Antibody Fv variants against a rhodanese-like domain

The target is a rhodanese-like domain-containing protein from unclassified Cyanobacteriota.

Target sequence: MSGTQATADELLRRLNWGEPALTIIDARSRQSFNAERITGAMSRDQINEATASLEHQRDIYVYGDGADDATEVVNQLRQAGYQKVALLQGGLSAWKAIGGPTEGVEAFSSPAGAKV

Starting Fv, with heavy (HC) and light (LC) chains each numbered sequentially: VH: EVQLQESGPSLVKPSQTLSLTCSVTGDSISNNFVSWIRKFPGNKLEYMGYISSTGTAYYHPSLKSRISITRDTSKNQYYLQLNSVTTEDTATYYCARGDLDYWGQGTSVTVSS VL: DIVLTQSPATLSVTPGDSVSLSCRASQSVSRMLHWYQQKSHESPRLLIKYAKRLQSGIPSRFSGSGSGTDFTLSINSVETEDFGMYFCQQDKTKLDTFGGGTKLEIK

Here is the predicted structure of the unmutated complex.
């Protein structure tokens, strides 16, 4: 039922605004992450190193292709003491639907990515 | 169906603190990003700030020293506090859901002696 | 600050006319430009997000176009319920701003 969720619109505004202390975690596979990810995201593979250095007050947004992997990562972070953790509704697909910037190997080769 | 309703005093004296409540029905505020906007006499709209779904607030720089935006997820409410008001703060105040698709009805606040 | 300039300030039309409302930004806002309608004694209503995305429940006679600095809201065959104020808004920067509005009124 409940759980902190955020829209792609929320994240896009905060990134455009240059807000400090935002962390974006990609809960998908390493292969998916390398192909295309939200600009500035880190892979879930880096969570253990990240939790060793990230302040517990950081805003953390977690996304996947679907909710299952993202929820697992959110729960892991909350159990590690992070309180400002939100699941990004609709994952990378919702991000791309509103024109959010991406990076990765395929982010520059797409015909859709060539438009202004 | 999501609804937002602003409430609070309609008259505040200069130098006092304006405190407004935004009550939300039809959705949990832990899933929402809420903005506060005010409309001055003369139909000028000003974005005041927001509180994110994670509970982090941001304030327009011109208001940053006077404004506080908070929430209580157990009451499903957001709060706006504006300190040291002047007559220039007279406006209709709105709370609006994150992508500004749902606005409250607005509450008119007059700052006058 | 990004200034949004809406023109014309007032547009007088007969129901059935097709109209275009302009919003010009002082610097590029990319697609981060949104359109609202506000009728007398009502709250603003979101019509168009990201320049062109028609919102659920908004009649198809409304459409948006533009990118960067020049944006247009179009209304095909204005209906009596469409009269009121129209605002553009940008959220590309921290200093969200609204345009001064265009009043659409009956001729």
């Amino acid at each position: 039922m409940s759980g902190t969720q955020a829209t792609a619109d929320e994240l896009l505004r905060r990134l455009n605004w240059g807000e400090p202390a935002l962390t974006i975690i990609d809960a998908r596979s390493r292969q998916s992450f390398n192909a295309e990810r939200i600009t500035g995201a880190m892979s879930r593979d880096q969570i253990n190193e990240a939790t060793a250095s990230l302040e517990h007050q950081r805003d953390i947004y977690v996304y996947g292709d679907g909710a299952d992997d993202a929820t697992e990562v959110v729960n892991q972070l909350r159990q590690a003491g992070y309180q400002k953790v939100a699941l990004l509704q609709g994952g990378l697909s919702a991000w791309k639907a509103i024109g959010g910037p991406t990076e990765g190997v395929e982010a520059f080769s797409s015909p859709a990515g060539a438009k202004v | 169906e999501v609804q937002l309703q602003e409430s609070g005093p309609s008259l505040v004296k200069p130098s006092q603190t304006l405190s407004l409540t935004c009550s939300v029905t039809g959705d949990s505020i832990s899933n929402n990003f809420v903005s506060w906007i005010r409309k001055f006499p003369g139909n000028k709209l000003e974005y005041m700030g927001y509180i994110s779904s994670t509970g982090t607030a941001y304030y327009h720089p011109s208001l940053k020293s006077r404004i506080s935006i908070t929430r209580d997820t157990s009451k499903n409410q957001y709060y706006l506090q504006l300190n040291s008001v002047t007559t220039e703060d007279t406006a209709t105040y709105y709370c609006a859901r994150g992508d500004l698709d749902y606005w409250g009805q607005g509450t008119s606040v007059t700052v006058s002696s | 600050d990004i200034v949004l300039t809406q023109s014309p300030a007032t547009l007088s039309v007969t129901p059935g006319d097709s109209v275009s409302l302009s919003c010009r930004a002082s610097q590029s806002v990319s697609r981060m430009l949104h359109w609202y309608q506000q009728k007398s004694h009502e709250s603003p209503r979101l019509l168009i997000k990201y320049a062109k995305r028609l919102q659920s429940g908004i009649p198809s006679r409304f459409s948006g176009s533009g990118s960067g600095t020049d944006f247009t809201l179009s209304i095909n065959s204005v209906e009596t319920e469409d009269f009121g104020m129209y605002f553009c808004q940008q959220d590309k920067t921290k200093l969200d701003t609204f345009g001064g509005g265009t009043k659409l009124e009956i001729k």

All structures and binding outcomes described here come from computation, and none has been measured.

1. The first mutant combines HC T56K with LC D96Y, and its predicted affinity is far lower than that of the starting design, which remains the reference. In the reference, HC T56 hydrogen-bonds to target D59 and K84, while LC D96 lies against target W17. The mutant cannot be placed reliably on the target. A lysine near target K84 may be repelled, or the tyrosine may crowd the tryptophan, but the two effects cannot be separated.

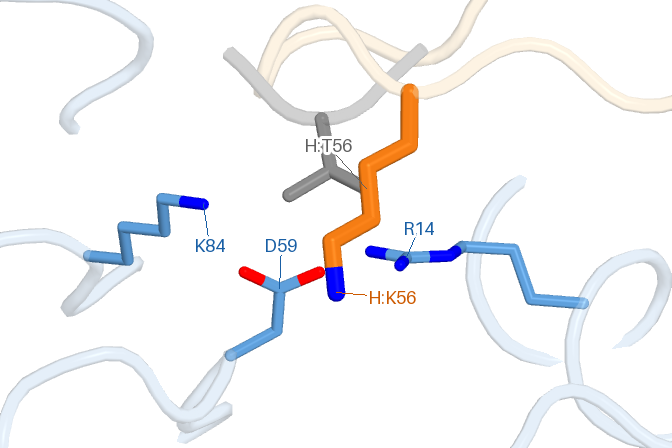
HC T56K with target R14, D59 and K84, showing the old side chain in gray, the new one in orange and target residues in blue. Here and below, any dashes link polar atoms that lie close in one sampled model; the text goes by what most predictions agree on, which may be fewer bonds.

2. LC K92Y leaves predicted affinity about the same, and the reference stands. The lysine only grazes target N16 and W17, and the tyrosine only grazes N16, so neither side chain seems to contribute much. A salt bridge appears between HC D99 and target R13 without a net benefit.

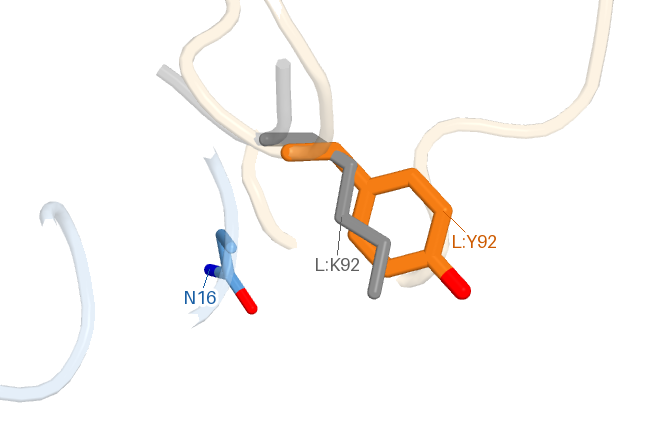
LC K92Y beside target N16.

3. LC T93Y has little effect on predicted binding and is not kept. Both residues hydrogen-bond to target W17 through their backbone. Such a bond needs no particular side chain, which probably explains why a large ring can replace threonine here.

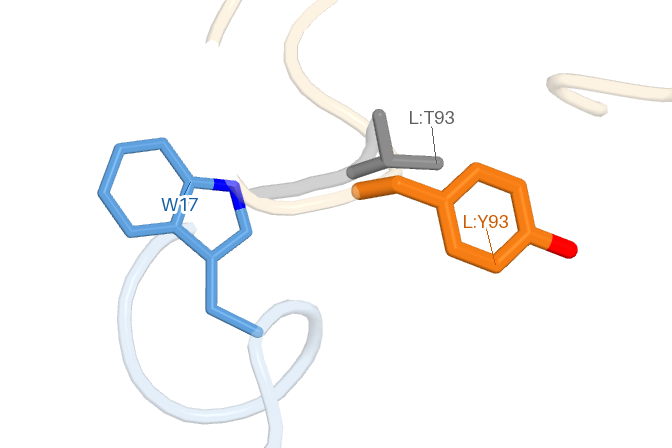
LC T93Y with target W17.

4. With LC K94L, predicted affinity is essentially unchanged, so lysine stays. Leucine rests against target W17 as lysine does, suggesting that this contact depends on hydrocarbon surface more than on charge. An added contact between HC Y58 and target E19 brings no evident advantage.

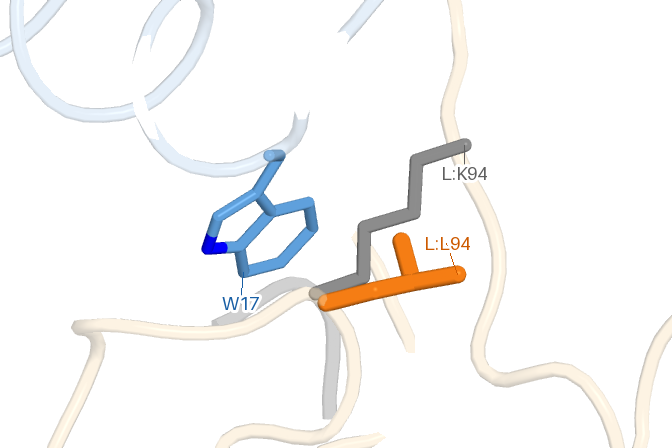
LC K94L next to target W17.

5. HC S53N is predicted to impair binding severely and is discarded. This CDR-H2 serine hydrogen-bonds to target E10 through both its backbone and its hydroxyl. No dependable arrangement of the complex emerges with asparagine. Its amide can also donate hydrogen bonds, but may be too long to preserve this close fit around the carboxylate.

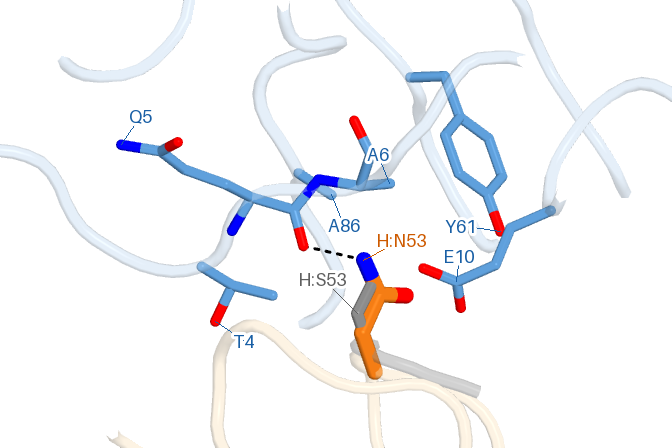
HC S53N among target T4, Q5, A6, E10, Y61 and A86.

6. The neighboring mutation HC S52N gives a far lower predicted affinity, leaving the reference in place. Serine sits against target R14, whereas the mutant's binding geometry is uncertain. A plausible inference is that the space beside the arginine cannot take a larger side chain.

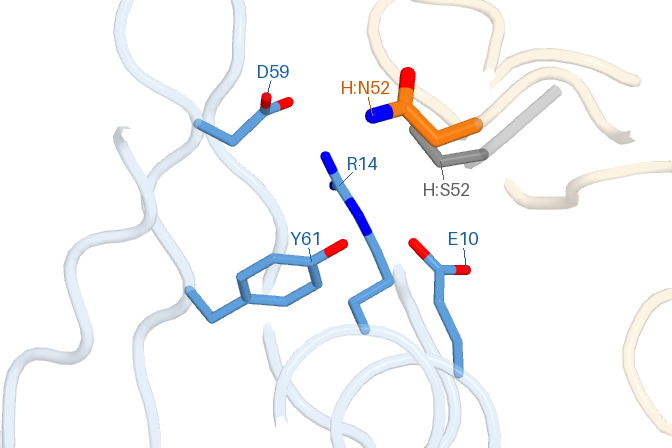
HC S52N, superimposed on the reference pose, with target E10, R14, D59 and Y61.

7. LC R31K makes no appreciable difference to predicted affinity and is not adopted. Arginine hydrogen-bonds to the backbone of target I98 and touches target G99, while lysine makes no lasting contact. Either the arginine's contacts are worth little, or a new contact between HC Y58 and target E19 offsets their loss.

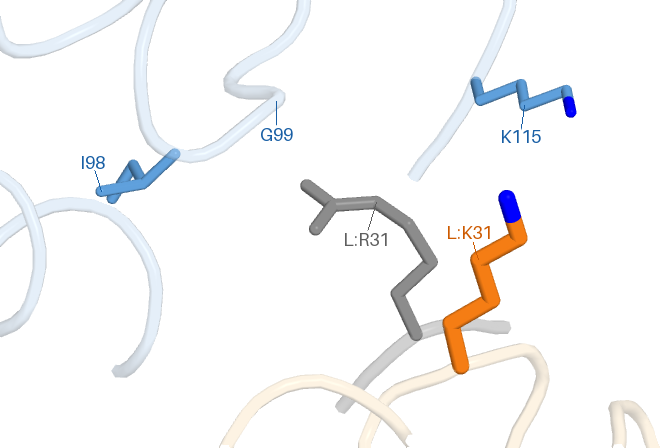
LC R31K with target I98, G99 and K115.

8. Together, HC T56Q and LC K94M are predicted to impair binding, and neither is retained. HC Q56 keeps the hydrogen bond to target K84 but loses the one to target D59. LC M94 preserves the contact with target W17. The lost bond is the likelier cause, since LC position 94 tolerates leucine, although this pair does not isolate it.

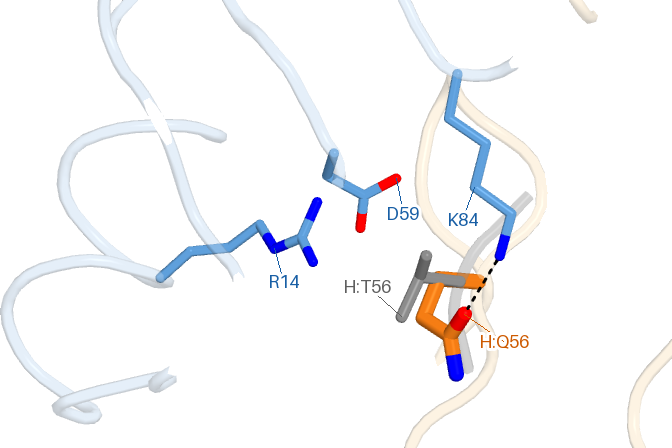
HC T56Q near target R14, D59 and K84.

9. HC F33I with LC S30T raises predicted affinity, and this mutant becomes the reference. HC F33 contacts target E10 and R13, whereas the smaller isoleucine contacts only E10. LC position 30 has no persistent contact in either form, and LC D91 now settles against target W17. Removing the ring may relieve crowding around target R13, but the gain can be assigned only to the pair.

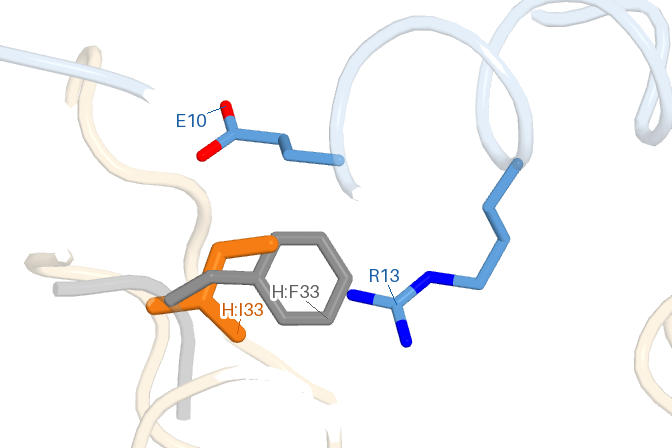
HC F33I with target E10 and R13.

10. Predicted affinity holds steady with LC K94Q, which is not carried forward. Glutamine lies against target W17 just as lysine, leucine and methionine do, so the position appears to accept varied side chains with some aliphatic length. The hydrogen bond from LC R31 to the backbone of target I98 disappears at no evident cost.

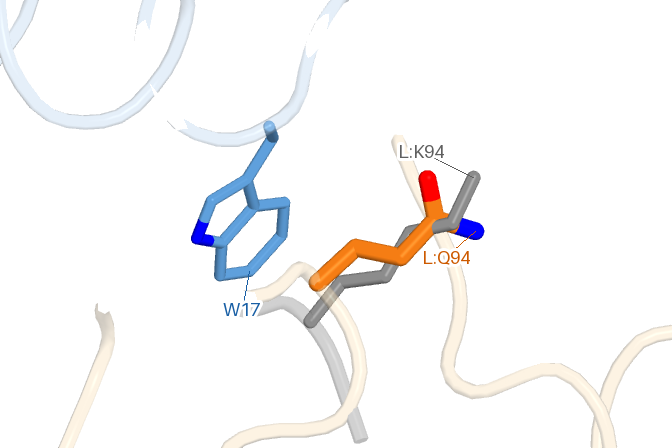
LC K94Q beside target W17.

11. LC D91N is predicted to improve binding and joins the reference. The aspartate touches target W17 and bonds to it through its backbone, while asparagine merely brushes target R13. LC R31 also loses its bond to target I98, so the benefit probably arises elsewhere. HC Y47, Y50 and D99 all gain close contact with target R13, and HC D99 no longer sits against the like-charged target D9. Removing a negative charge may let the pocket close more favorably around the arginine.

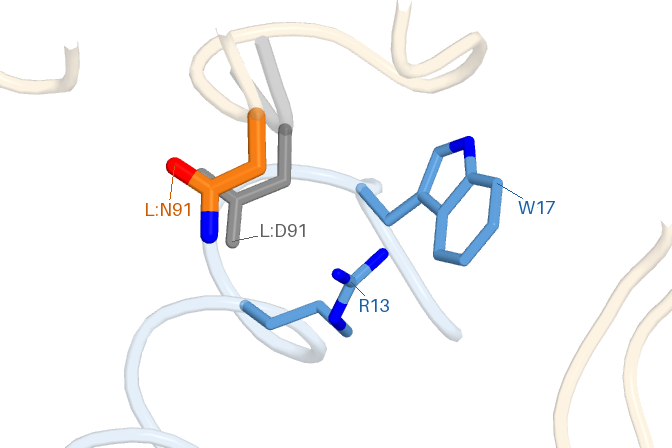
LC D91N with target R13 and W17.

12. For LC Y50L, predicted affinity is much lower, and tyrosine is retained. The tyrosine hydrogen-bonds to target D9 and lies against both D9 and target I98. Leucine keeps only the hydrophobic contact with I98. This site seems to need the reach of the ring and its polar hydroxyl to serve an acidic and a nonpolar neighbor at once.

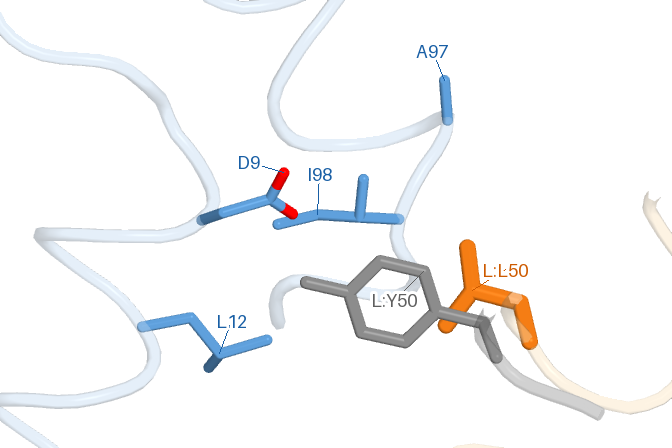
LC Y50L among target D9, L12, A97 and I98.

13. HC T56D sharply lowers predicted affinity and is rejected. Threonine's hydrogen bonds to target D59 and K84 give way to salt bridges with target R14 and K84, but the new carboxylate lies close to that of D59. Contact with target R13 also shifts from HC D99 to HC I33. Repulsion and the cost of desolvating a charge probably outweigh the salt bridges. A neutral hydroxyl, able to both donate and accept, seems better suited to this patch of mixed charge.

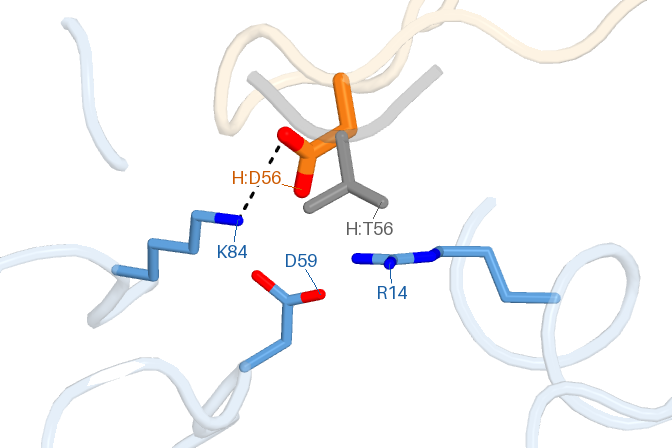
HC T56D with target R14, D59 and K84.

14. With HC Y58N, predicted affinity is higher, making this mutant the reference. Asparagine touches target W17 and E19 as tyrosine does, so its own contacts do not explain the gain. Elsewhere, HC Y50 closes against target E19, LC R31 hydrogen-bonds to the backbone of target A97, and the LC K92 backbone bonds to target N16. The smaller residue may allow both chains to seat more closely.

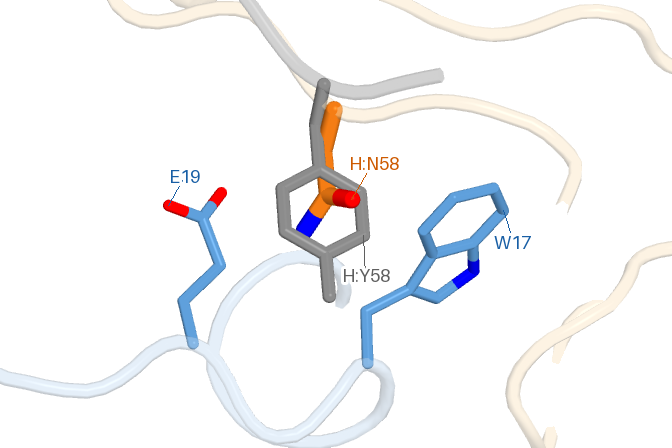
HC Y58N beside target W17 and E19.

15. Combining HC L100F with LC T93L is predicted to impair binding greatly, and both are dropped. Before and after, HC position 100 only skims target R13 and LC position 93 only skims target N16, though the latter loses a slight touch on target W17. The larger changes are indirect. HC Y47 and D99 lose their packing against target R13, HC D99 approaches the like-charged target D9, and LC R31 releases target A97. A new backbone bond between LC K94 and target N16 does not compensate. Phenylalanine may distort the arginine pocket, but its share of the loss is unknown.

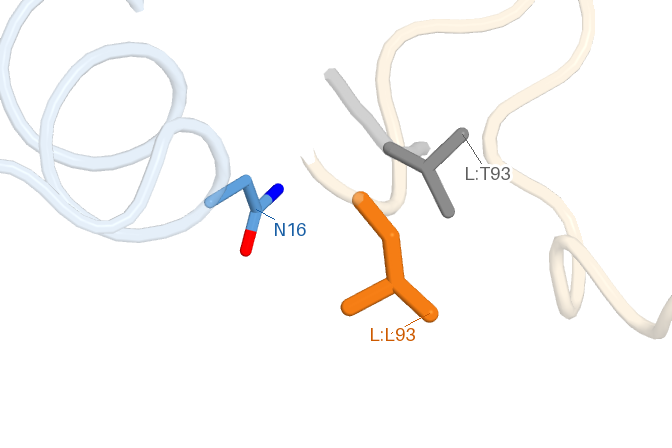
LC T93L with target N16.

16. The mutant carrying HC I33P and HC T56I has a far lower predicted affinity, so the reference is unchanged. Proline maintains the contact with target E10. HC I56, branched like threonine but without a hydroxyl, forfeits the bonds to target D59 and K84 and only grazes target R14 and E19. HC D99 loses its salt bridge and packing with target R13, although the HC G98 backbone gains a bond there, and LC R53 loses its bond to target A97. The missing hydroxyl fits the other results at HC position 56, but proline could also disturb its loop.

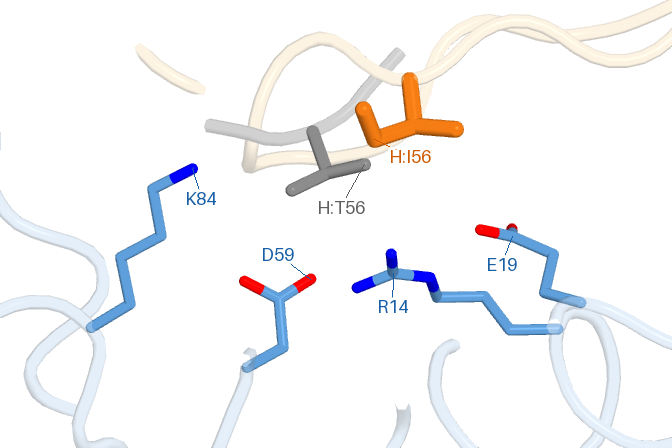
HC T56I near target R14, E19, D59 and K84.

17. HC S52D is predicted to weaken binding markedly and is set aside. In the reference, serine both touches and hydrogen-bonds to target R14. Aspartate could in principle pair with that arginine, yet the mutant yields no trustworthy model of the complex. Because neutral asparagine also fares badly, size is the likely shared problem, perhaps compounded here by nearby target carboxylates.

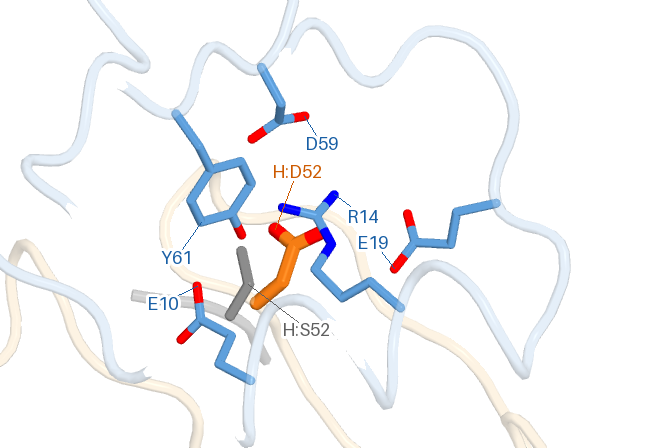
HC S52D, superimposed on the reference pose, with target E10, R14, E19, D59 and Y61.

18. HC N58H paired with LC R31V lowers predicted affinity, and the reference stands. Histidine keeps the contact with target E19 but loses target W17, while valine gives up the arginine's bond to the backbone of target A97. HC Y50 no longer presses against target E19, and LC K92 loses its bond to target N16, though LC Y50 gains contact with target L12. The contacts that arrive with HC Y58N are thus undone, and either mutation could be responsible.

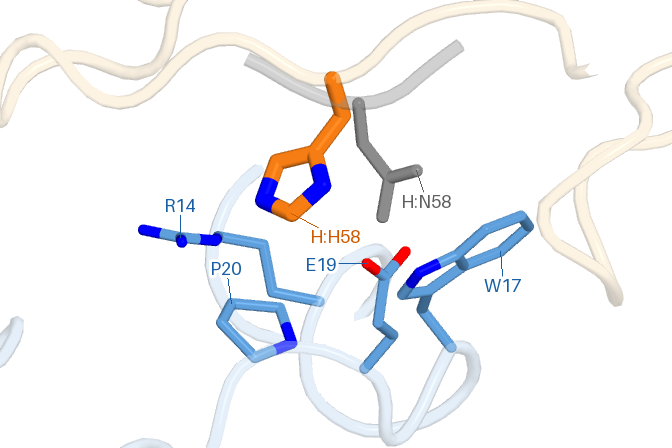
HC N58H with target R14, W17, E19 and P20.

The best design overall is mutant 14, which carries HC F33I, HC Y58N, LC S30T and LC D91N. Its predicted affinity is far higher than that of the starting design, and its interface is modelled with confidence.

Final sequence: VH: EVQLQESGPSLVKPSQTLSLTCSVTGDSISNNIVSWIRKFPGNKLEYMGYISSTGTANYHPSLKSRISITRDTSKNQYYLQLNSVTTEDTATYYCARGDLDYWGQGTSVTVSS VL: DIVLTQSPATLSVTPGDSVSLSCRASQSVTRMLHWYQQKSHESPRLLIKYAKRLQSGIPSRFSGSGSGTDFTLSINSVETEDFGMYFCQQNKTKLDTFGGGTKLEIK

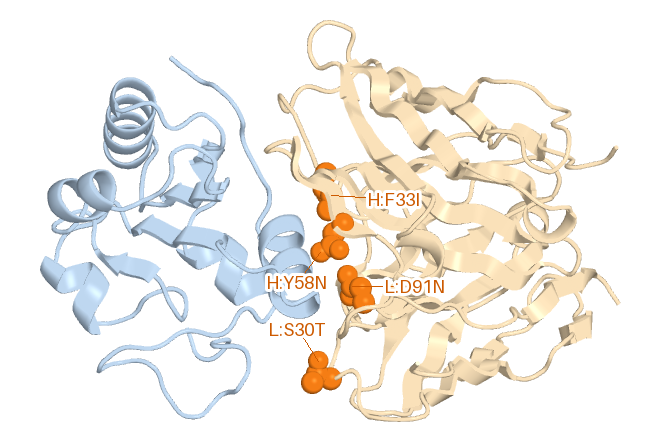
The whole final complex, with the target in pale blue, the binder in pale orange and side chains that differ from the start as orange spheres.

Against this target, the predictions favor small, neutral hydroxyl residues in CDR-H2. HC S52 meets target R14, HC S53 holds target E10, and HC T56 spans target D59 and K84, supported by the untested HC T54. Every mutant that replaces HC S52, S53 or T56 has lower predicted affinity, even when it gains salt bridges. On the light chain, the predictions favor tyrosine over leucine at position 50, where it engages target D9 and I98.

Around target R13 and W17, the favored arrangement uses the rings of HC Y47 and Y50, with HC D99 and LC D96 forming salt bridges to the arginine. Neutral asparagine is preferred to aspartate at LC 91 and to tyrosine at HC 58, while isoleucine at HC 33 is supported only in combination with LC T30. The single substitutions tried at LC 31, 92, 93 and 94 make little difference. The predictions argue against enlarging the CDR-H2 serines, placing a carboxylate beside target D59 or D9, and loosening the packing around target R13.